Client: The target is a DUF1828 domain-containing protein from Weissella.

Target sequence: MIDITQLENAWRSENGPKPRFEKMTADIVKIETSYLDVEGLPITLYVYEESSLFGSQLRISDGGYVTEDLALAEGRGELTRSELNDVKTQLKGTDVRLDKRDASLYMKTKFEDYDVDVVRLCETIQRLQQ

Starting nanobody: DVQLVESGGGLVQAGGSLRLSCAASGFSFFTIYEYWGRQAPGKGREWVSGILYSSGRTAYASSVKGRFTISRDNAKNTLYLQMNNLKPEDTALYYCARKIRWPGATEYWGQGTQVTVSS

Co-folded model of the target and the binder:
């Protein structure tokens, strides 16, 4: 369970203006950042816990928005395999990953560093949308 | 679960217009993307047009660009396809679909509505 108040209090001012937070479910918090996408809309991310066979971890995800928007820019409903590989190539050397299940962009994070990782994911999104 | 029901299909003369509707019922937190596809007899599915939920950005297949317009009424939870200047090659079963996130992708499809364009 993720506590919105704890996330708000942990946001450090050196990482920019505090985002707007909204609890979507018991386990998912929506973050509307001050970063703008290619359309001039606030980049919106989601913080959540994801369980695996060996435990759980905190993640930040775009929810699949970026790859879907890229596909629409190409006049299609989804990216081709080649285009997804291009996205993966552009992510090399970063901590941002492409989730094959839903084509979302995400980062693994820790509570104490989530604000830095939100900024890093936003900057990566802006680069991919150039 | 989400249910999608298309309507507005029919028989129309070439050059005519139709407006398709796709009414959605049921609950979803995380719809990201809606689209229309079509399938002509004996052919595979063709993506026609899509709209992103959050931004409203739209896109069209080259075969329909300039003739078809996708739109959405959020209050009615309904997706539309305005089809103008219809051609015999637009004859197909038209489907709407909704991509639901997350985590993990789920896609819901309607049963389709027939559009037949006579020359």
């Amino acid at each position: 369970m993720i506590d919105i108040t704890q996330l708000e209090n942990a946001w450090r001012s050196e990482n920019g203006p505090k985002p707007r937070f909204e609890k979507m479910t018991a386990d998912i918090v929506k973050i509307e950042t001050s970063y703008l996408d290619v359309e001039g809309l606030p980049i919106t991310l989601y913080v959540y816990e994801e369980s695996s066979l060996f435990g759980s971890q905190l993640r930040i995800s775009d929810g699949g928005y970026v790859t879907e928007d890229l596909a629409l820019a190409e006049g299609r409903g989804e990216l081709t395999r080649s285009e997804l590989n291009d996205v993966k190539t552009q992510l090399k050397g970063t901590d941002v990953r492409l989730d094959k299940r839903d084509a979302s962009l995400y980062m693994k994070t820790k509570f104490e560093d989530y604000d830095v990782d939100v900024v890093r994911l936003c900057e990566t999104i802006q680069r991919l949308q150039q | 679960d989400v249910q999608l029901v298309e309507s507005g299909g029919g028989l129309v003369q070439a050059g005519g217009s139709l407006r398709l509707s796709c009414a959605a019922s049921g609950f979803s937190f995380f719809t990201i993307y809606e689209y229309w596809g079509r399938q002509a007899p004996g052919k595979g599915r063709e993506w026609v047009s899509g709209i992103l939920y959050s931004s409203g950005r739209t896109a069209y297949a080259s075969s329909v660009k300039g003739r078809f317009t996708i739109s959405r009424d959020n209050a009615k939870n309904t997706l539309y396809l305005q089809m103008n200047n219809l051609k015999p090659e637009d004859t197909a079963l038209y489907y709407c679909a909704r991509k639901i996130r997350w985590p993990g992708a789920t896609e819901y499809w309607g049963q389709g509505t027939q559009v037949t364009v006579s020359s």

Consultant: All structures and binding changes here are computed predictions, not measurements.

Client: Numbering each chain sequentially, the first mutant is A105V in the binder's CDR3, where alanine rests against target D102. What happens?

Consultant: It scores level with the start, which remains the incumbent. Valine keeps that contact, and binder R101 gains a salt bridge to target D102, while binder R57 leaves target L72. These changes may offset each other.

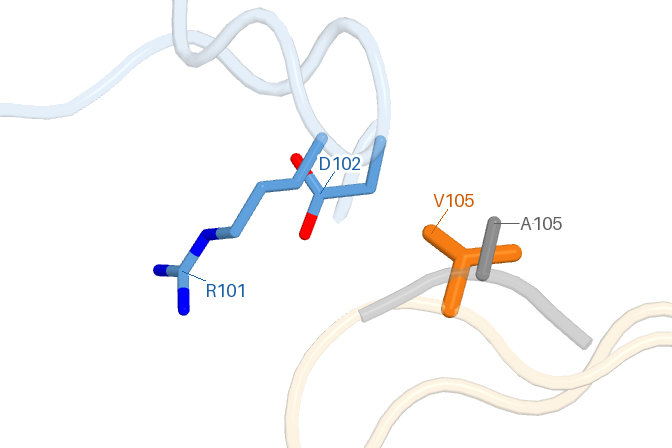
Binder A105V beside target R101 and D102, with the old side chain gray, the new one orange and target residues blue. Throughout, dashed lines are the polar contacts of just the one model drawn; the discussion ignores those that don't recur across predictions.

Client: Binder R101, also in CDR3, hydrogen-bonds to the backbone of target D102. What does R101M do?

Consultant: It is predicted to boost binding and becomes the incumbent. Methionine gives up the hydrogen bond to lie against target Y46 and G63, while binder I32 gains target G63 and binder W47 gains target L72. A flexible, nonpolar chain probably suits the surface around that tyrosine better than a charged one.

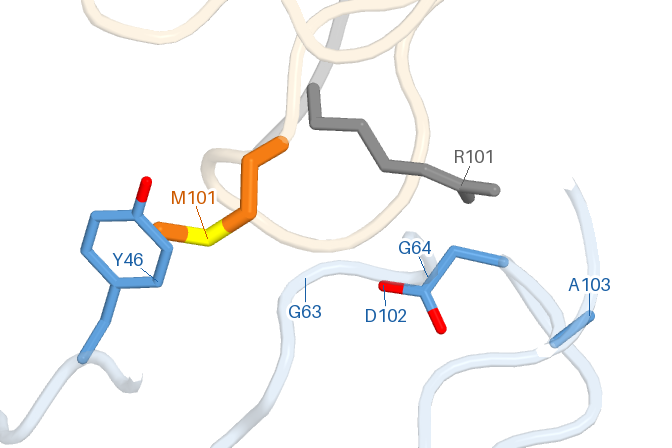
Binder R101M with target Y46, G63, G64, D102 and A103.

Client: In CDR2, binder A59 touches target L72. How does A59L fare?

Consultant: It comes out far behind in the prediction. The mutant has no reliably modelled placement, so its contacts are unknown. Leucine may simply be too large for the space alanine occupies.

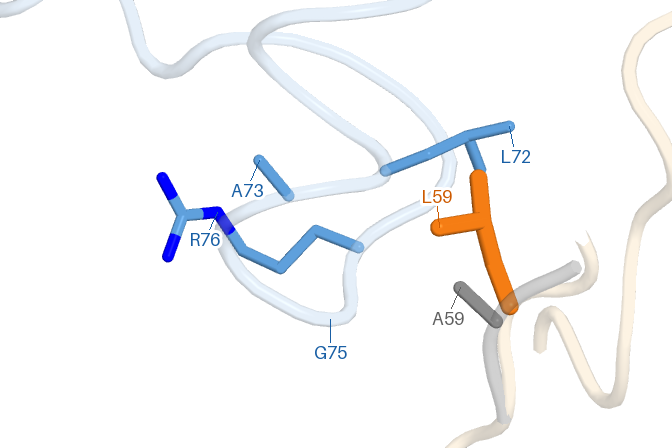
Binder A59L, laid onto the earlier design's pose, near target L72, A73, G75 and R76.

Client: What about Y33W in the binder's CDR1? The tyrosine lies against target E68 and L72.

Consultant: The predicted effect is negative. Tryptophan keeps target E68 but loses L72, and binder L52 and R57 lose packing against target E68 and D69, respectively. The larger ring seems to unsettle its neighbors, outweighing a new hydrogen bond from binder K99 to the backbone of target D102.

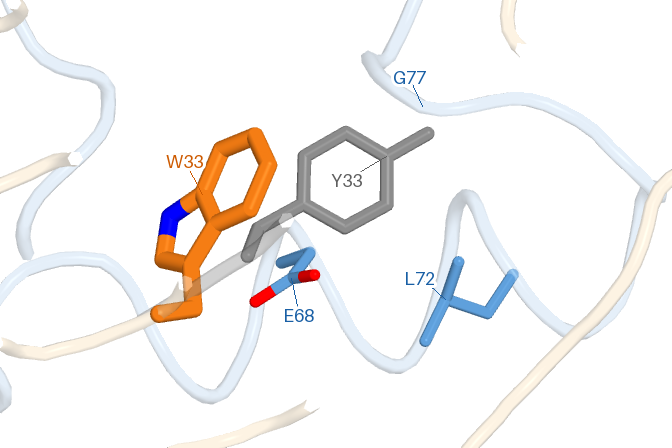
Binder Y33W with target E68, L72 and G77.

Client: And Y33H, replacing the same tyrosine beside target E68 and L72?

Consultant: Predicted binding is essentially unchanged, so the incumbent keeps tyrosine. Histidine hydrogen-bonds to target E68 and touches L72 and G77. A single ring bearing a hydrogen-bond donor appears to be an adequate stand-in.

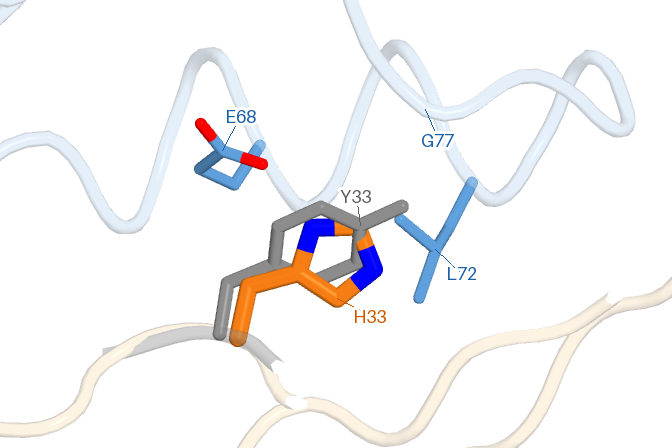
Binder Y33H beside target E68, L72 and G77.

Client: Binder R57 in CDR2 forms salt bridges with target E39 and D69 and leans on D69 and L72. What comes of R57K?

Consultant: It scores above the incumbent and is carried forward alongside R101M. Lysine retains only the salt bridge to target D69, so its own contacts don't explain the gain. The benefit may come from adjustments elsewhere: binder I32 reaches target Y46, binder S54 meets target Y65, and binder K99 hydrogen-bonds to the backbone of target D102, although CDR3 loses some packing.

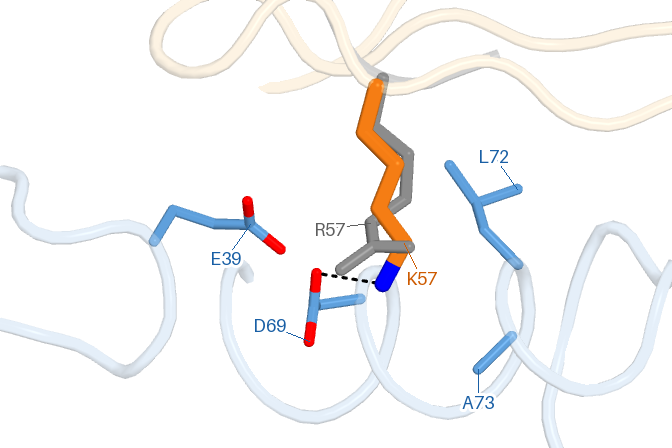
Binder R57K with target E39, D69, L72 and A73.

Client: In this incumbent, binder Y33 hydrogen-bonds to target E68 as well as touching E68 and L72. How does Y33F compare?

Consultant: It is predicted to diminish binding sharply. Phenylalanine still touches target E68, but the hydrogen bond and the L72 contact are gone, as is the hydrogen bond from binder S55 to target Y65. Since histidine is tolerated, the likely problem is the lack of a donor for the glutamate.

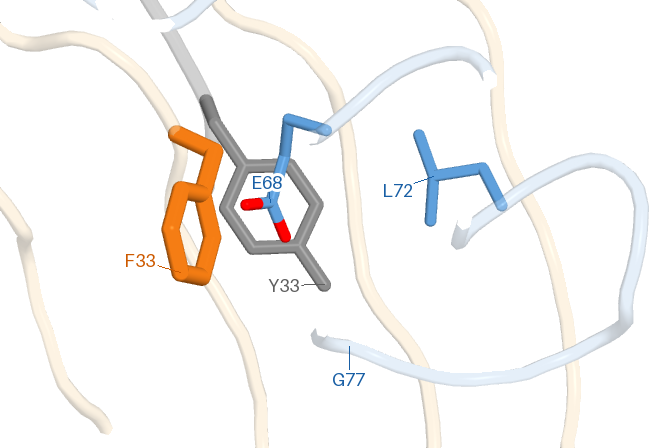
Binder Y33F near target E68, L72 and G77.

Client: Binder F30 in CDR1 covers target M24, I28, K30 and Y46. What is the effect of F30L?

Consultant: The predicted effect is neutral, and the incumbent stays. Leucine reaches only target M24. The shrunken footprint doesn't account for the tie, though it suggests that the ring's other contacts contribute little.

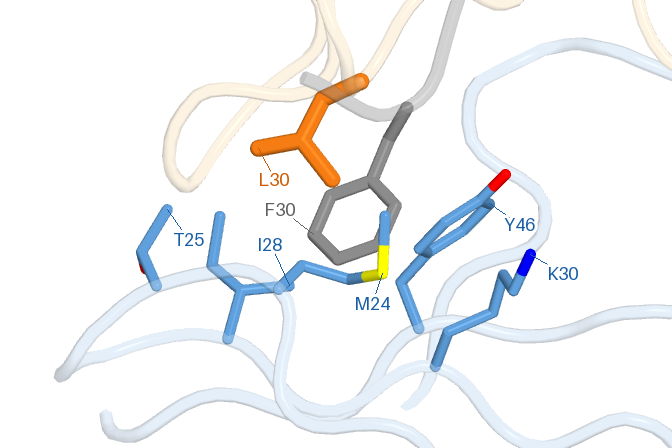
Binder F30L with target M24, T25, I28, K30 and Y46.

Client: In CDR2, binder L52 sits among target Y65, E68, D69 and L72. Where does L52N land?

Consultant: It scores far below the incumbent. Asparagine only grazes target Y65, and binder I32 and S55 both lose their contacts with that tyrosine. A polar amide is probably a poor replacement for the hydrocarbon that fills the space between target Y65 and L72.

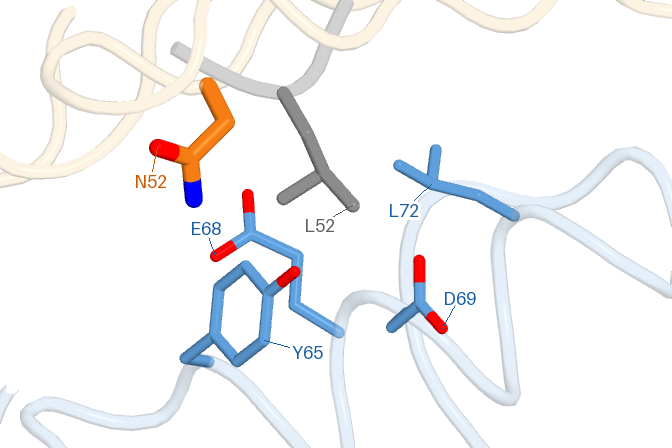
Binder L52N among target Y65, E68, D69 and L72.

Client: Two of that leucine's target neighbors, E68 and D69, are acidic. What about L52R?

Consultant: The predicted effect is strongly negative. Arginine forms a salt bridge with target D69 and lies against Y65, but loses E68 and L72. Binder I32 also comes away from target Y46 and Y65. Pairing charges apparently cannot make up for leucine's compact, nonpolar fit.

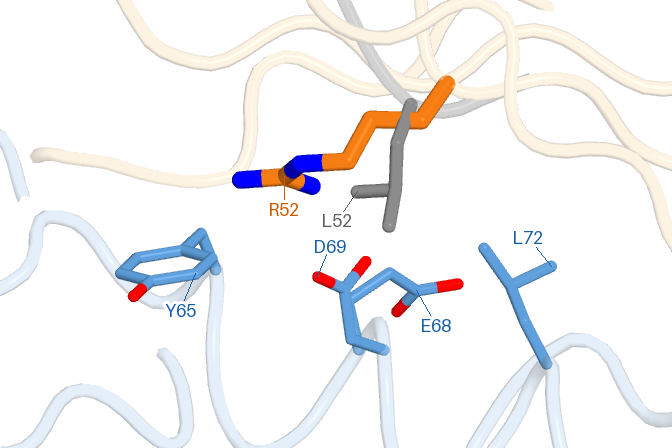
Binder L52R with target Y65, E68, D69 and L72.

Client: Back at binder F30, over target M24, I28, K30 and Y46, how does F30M do?

Consultant: It comes out about even in the prediction, so phenylalanine stays. Like leucine, methionine touches only target M24. A hydrophobic side chain that reaches this residue may be enough here.

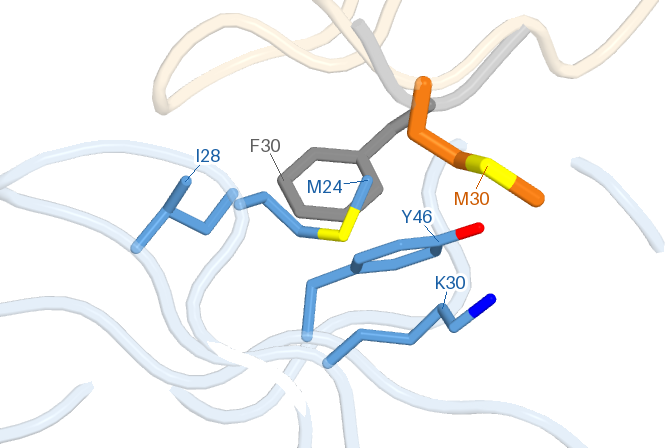
Binder F30M beside target M24, I28, K30 and Y46.

Client: Binder A105 now touches target G63 and D102, and its backbone hydrogen-bonds to D102. What does A105V do in this setting?

Consultant: It comes out ahead in the prediction and becomes the incumbent. Valine keeps the same contacts. Binder K57 gains packing against target D69 and binder M101 against target I28, while binder F29 loses target M24 and binder K99 loses its hydrogen bond to target D102. The same substitution is neutral in the starting design, so its value seems to depend on R101M, R57K or both, perhaps because the loop now sits where extra bulk is useful.

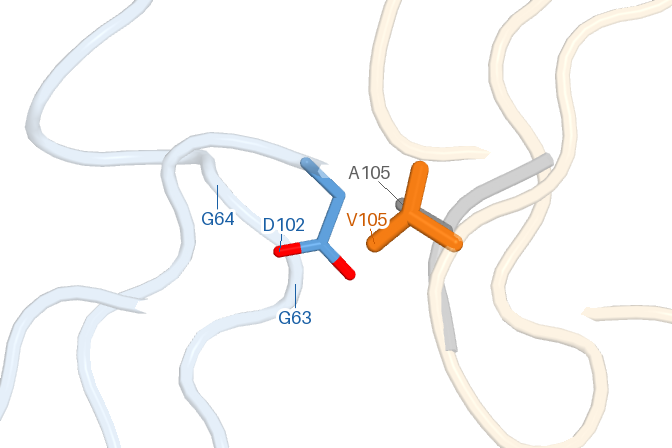
Binder A105V with target G63, G64 and D102.

Client: Binder F27 in CDR1 makes no consistent contact with the target. What happens with F27V?

Consultant: It scores about the same as the incumbent and is not kept. Valine doesn't engage the target either, which probably explains the indifference.

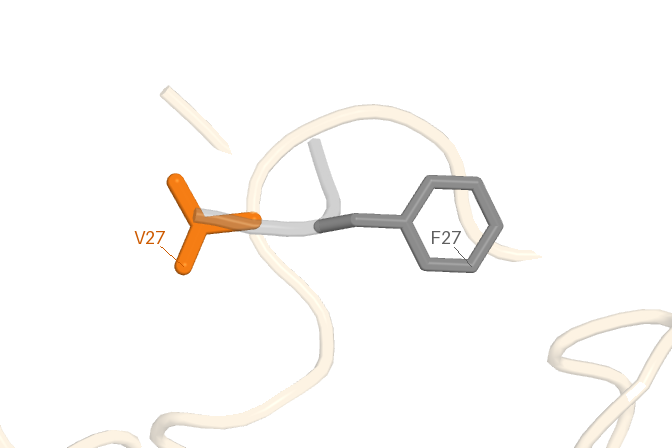
Binder F27V, with no target residue close enough to be drawn.

Client: Binder Y33 still hydrogen-bonds to target E68 and rests on E68 and L72. What about Y33D?

Consultant: This mutant falls far behind in the prediction. Aspartate touches target E68, bringing two negative charges together, and loses both the hydrogen bond and target L72. Repulsion likely adds to the cost of removing the ring and its donor.

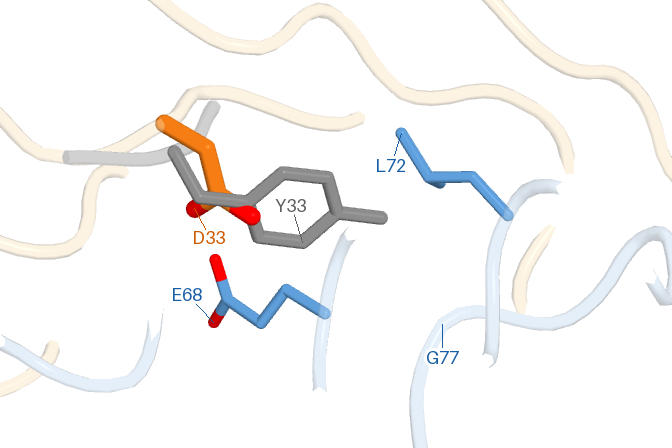
Binder Y33D next to target E68, L72 and G77.

Client: In CDR3, binder M101 now lies across target I28, Y46 and Y48. How does M101N fare?

Consultant: The substitution is predicted to diminish binding greatly. Asparagine leaves that patch and merely brushes target G63, G64, E68 and D102, and binder Y33 loses its hydrogen bond to target E68. With arginine also scoring below methionine, this position appears to need nonpolar reach.

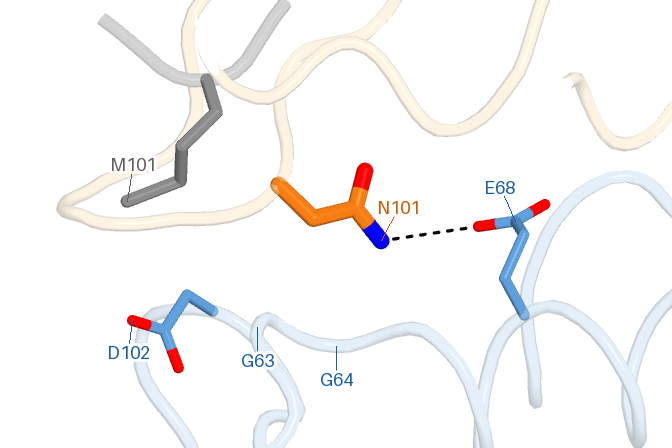
Binder M101N, with the old binder laid onto the new pose, near target G63, G64, E68 and D102.

Client: And L52Y, at the binder leucine that contacts target Y65, E68, D69 and L72?

Consultant: It scores far below the incumbent. Tyrosine keeps target Y65 and L72 but loses E68 and D69. Binder S54 picks up target K30 and binder K57 meets target E39 and L41, while binder I32 loses target Y46 and G63. The bulky ring may push the nanobody into a less favorable position.

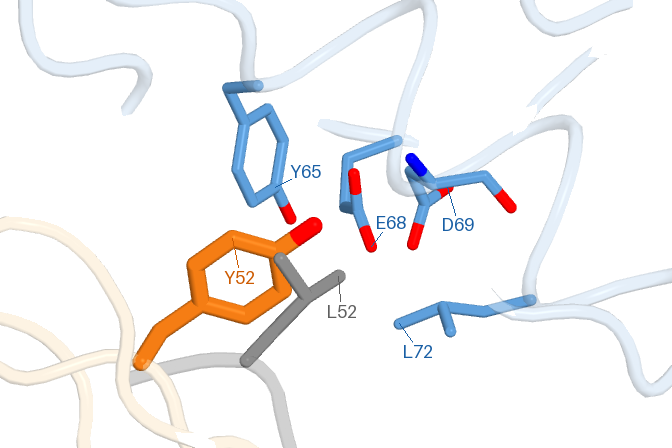
Binder L52Y among target Y65, E68, D69 and L72.

Client: Which design is best overall?

Consultant: The one carrying R57K, R101M and A105V. It comes out far ahead of the start in the prediction, and its interface is modelled with confidence.

Final nanobody: DVQLVESGGGLVQAGGSLRLSCAASGFSFFTIYEYWGRQAPGKGREWVSGILYSSGKTAYASSVKGRFTISRDNAKNTLYLQMNNLKPEDTALYYCARKIMWPGVTEYWGQGTQVTVSS

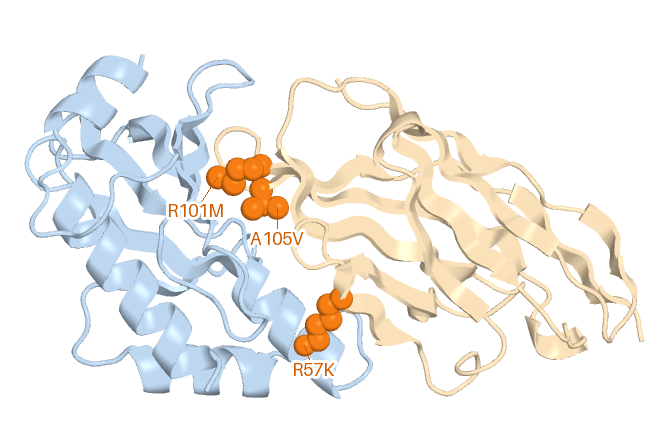
The whole final complex, with the target pale blue, the binder pale orange and the side chains from R57K, R101M and A105V as orange spheres.

Client: So what does this target want from a binder?

Consultant: The predictions favor a close fit against the target helix bearing Y65, E68, D69 and L72. At binder position 52 that means leucine, rather than an amide, a positive charge or an aromatic ring. Binder position 33 does best with a single ring able to donate a hydrogen bond to target E68, either tyrosine or histidine, and position 59 with small alanine. Around them, binder K57 and K99 pair with target D69 and E68, with lysine preferred to arginine at 57. Binder I32, W47 and S55 also line the interface, though like K99 they are untested by substitution.

In CDR3, the predictions favor methionine at 101 against target I28, Y46 and Y48, and valine at 105 once the other two substitutions are present. Binder position 30 accepts phenylalanine, leucine or methionine, and 27 tolerates valine. They argue against extra bulk at binder positions 33, 52 and 59, an acid or a donor-free ring facing target E68, and polar replacements for binder L52 or M101.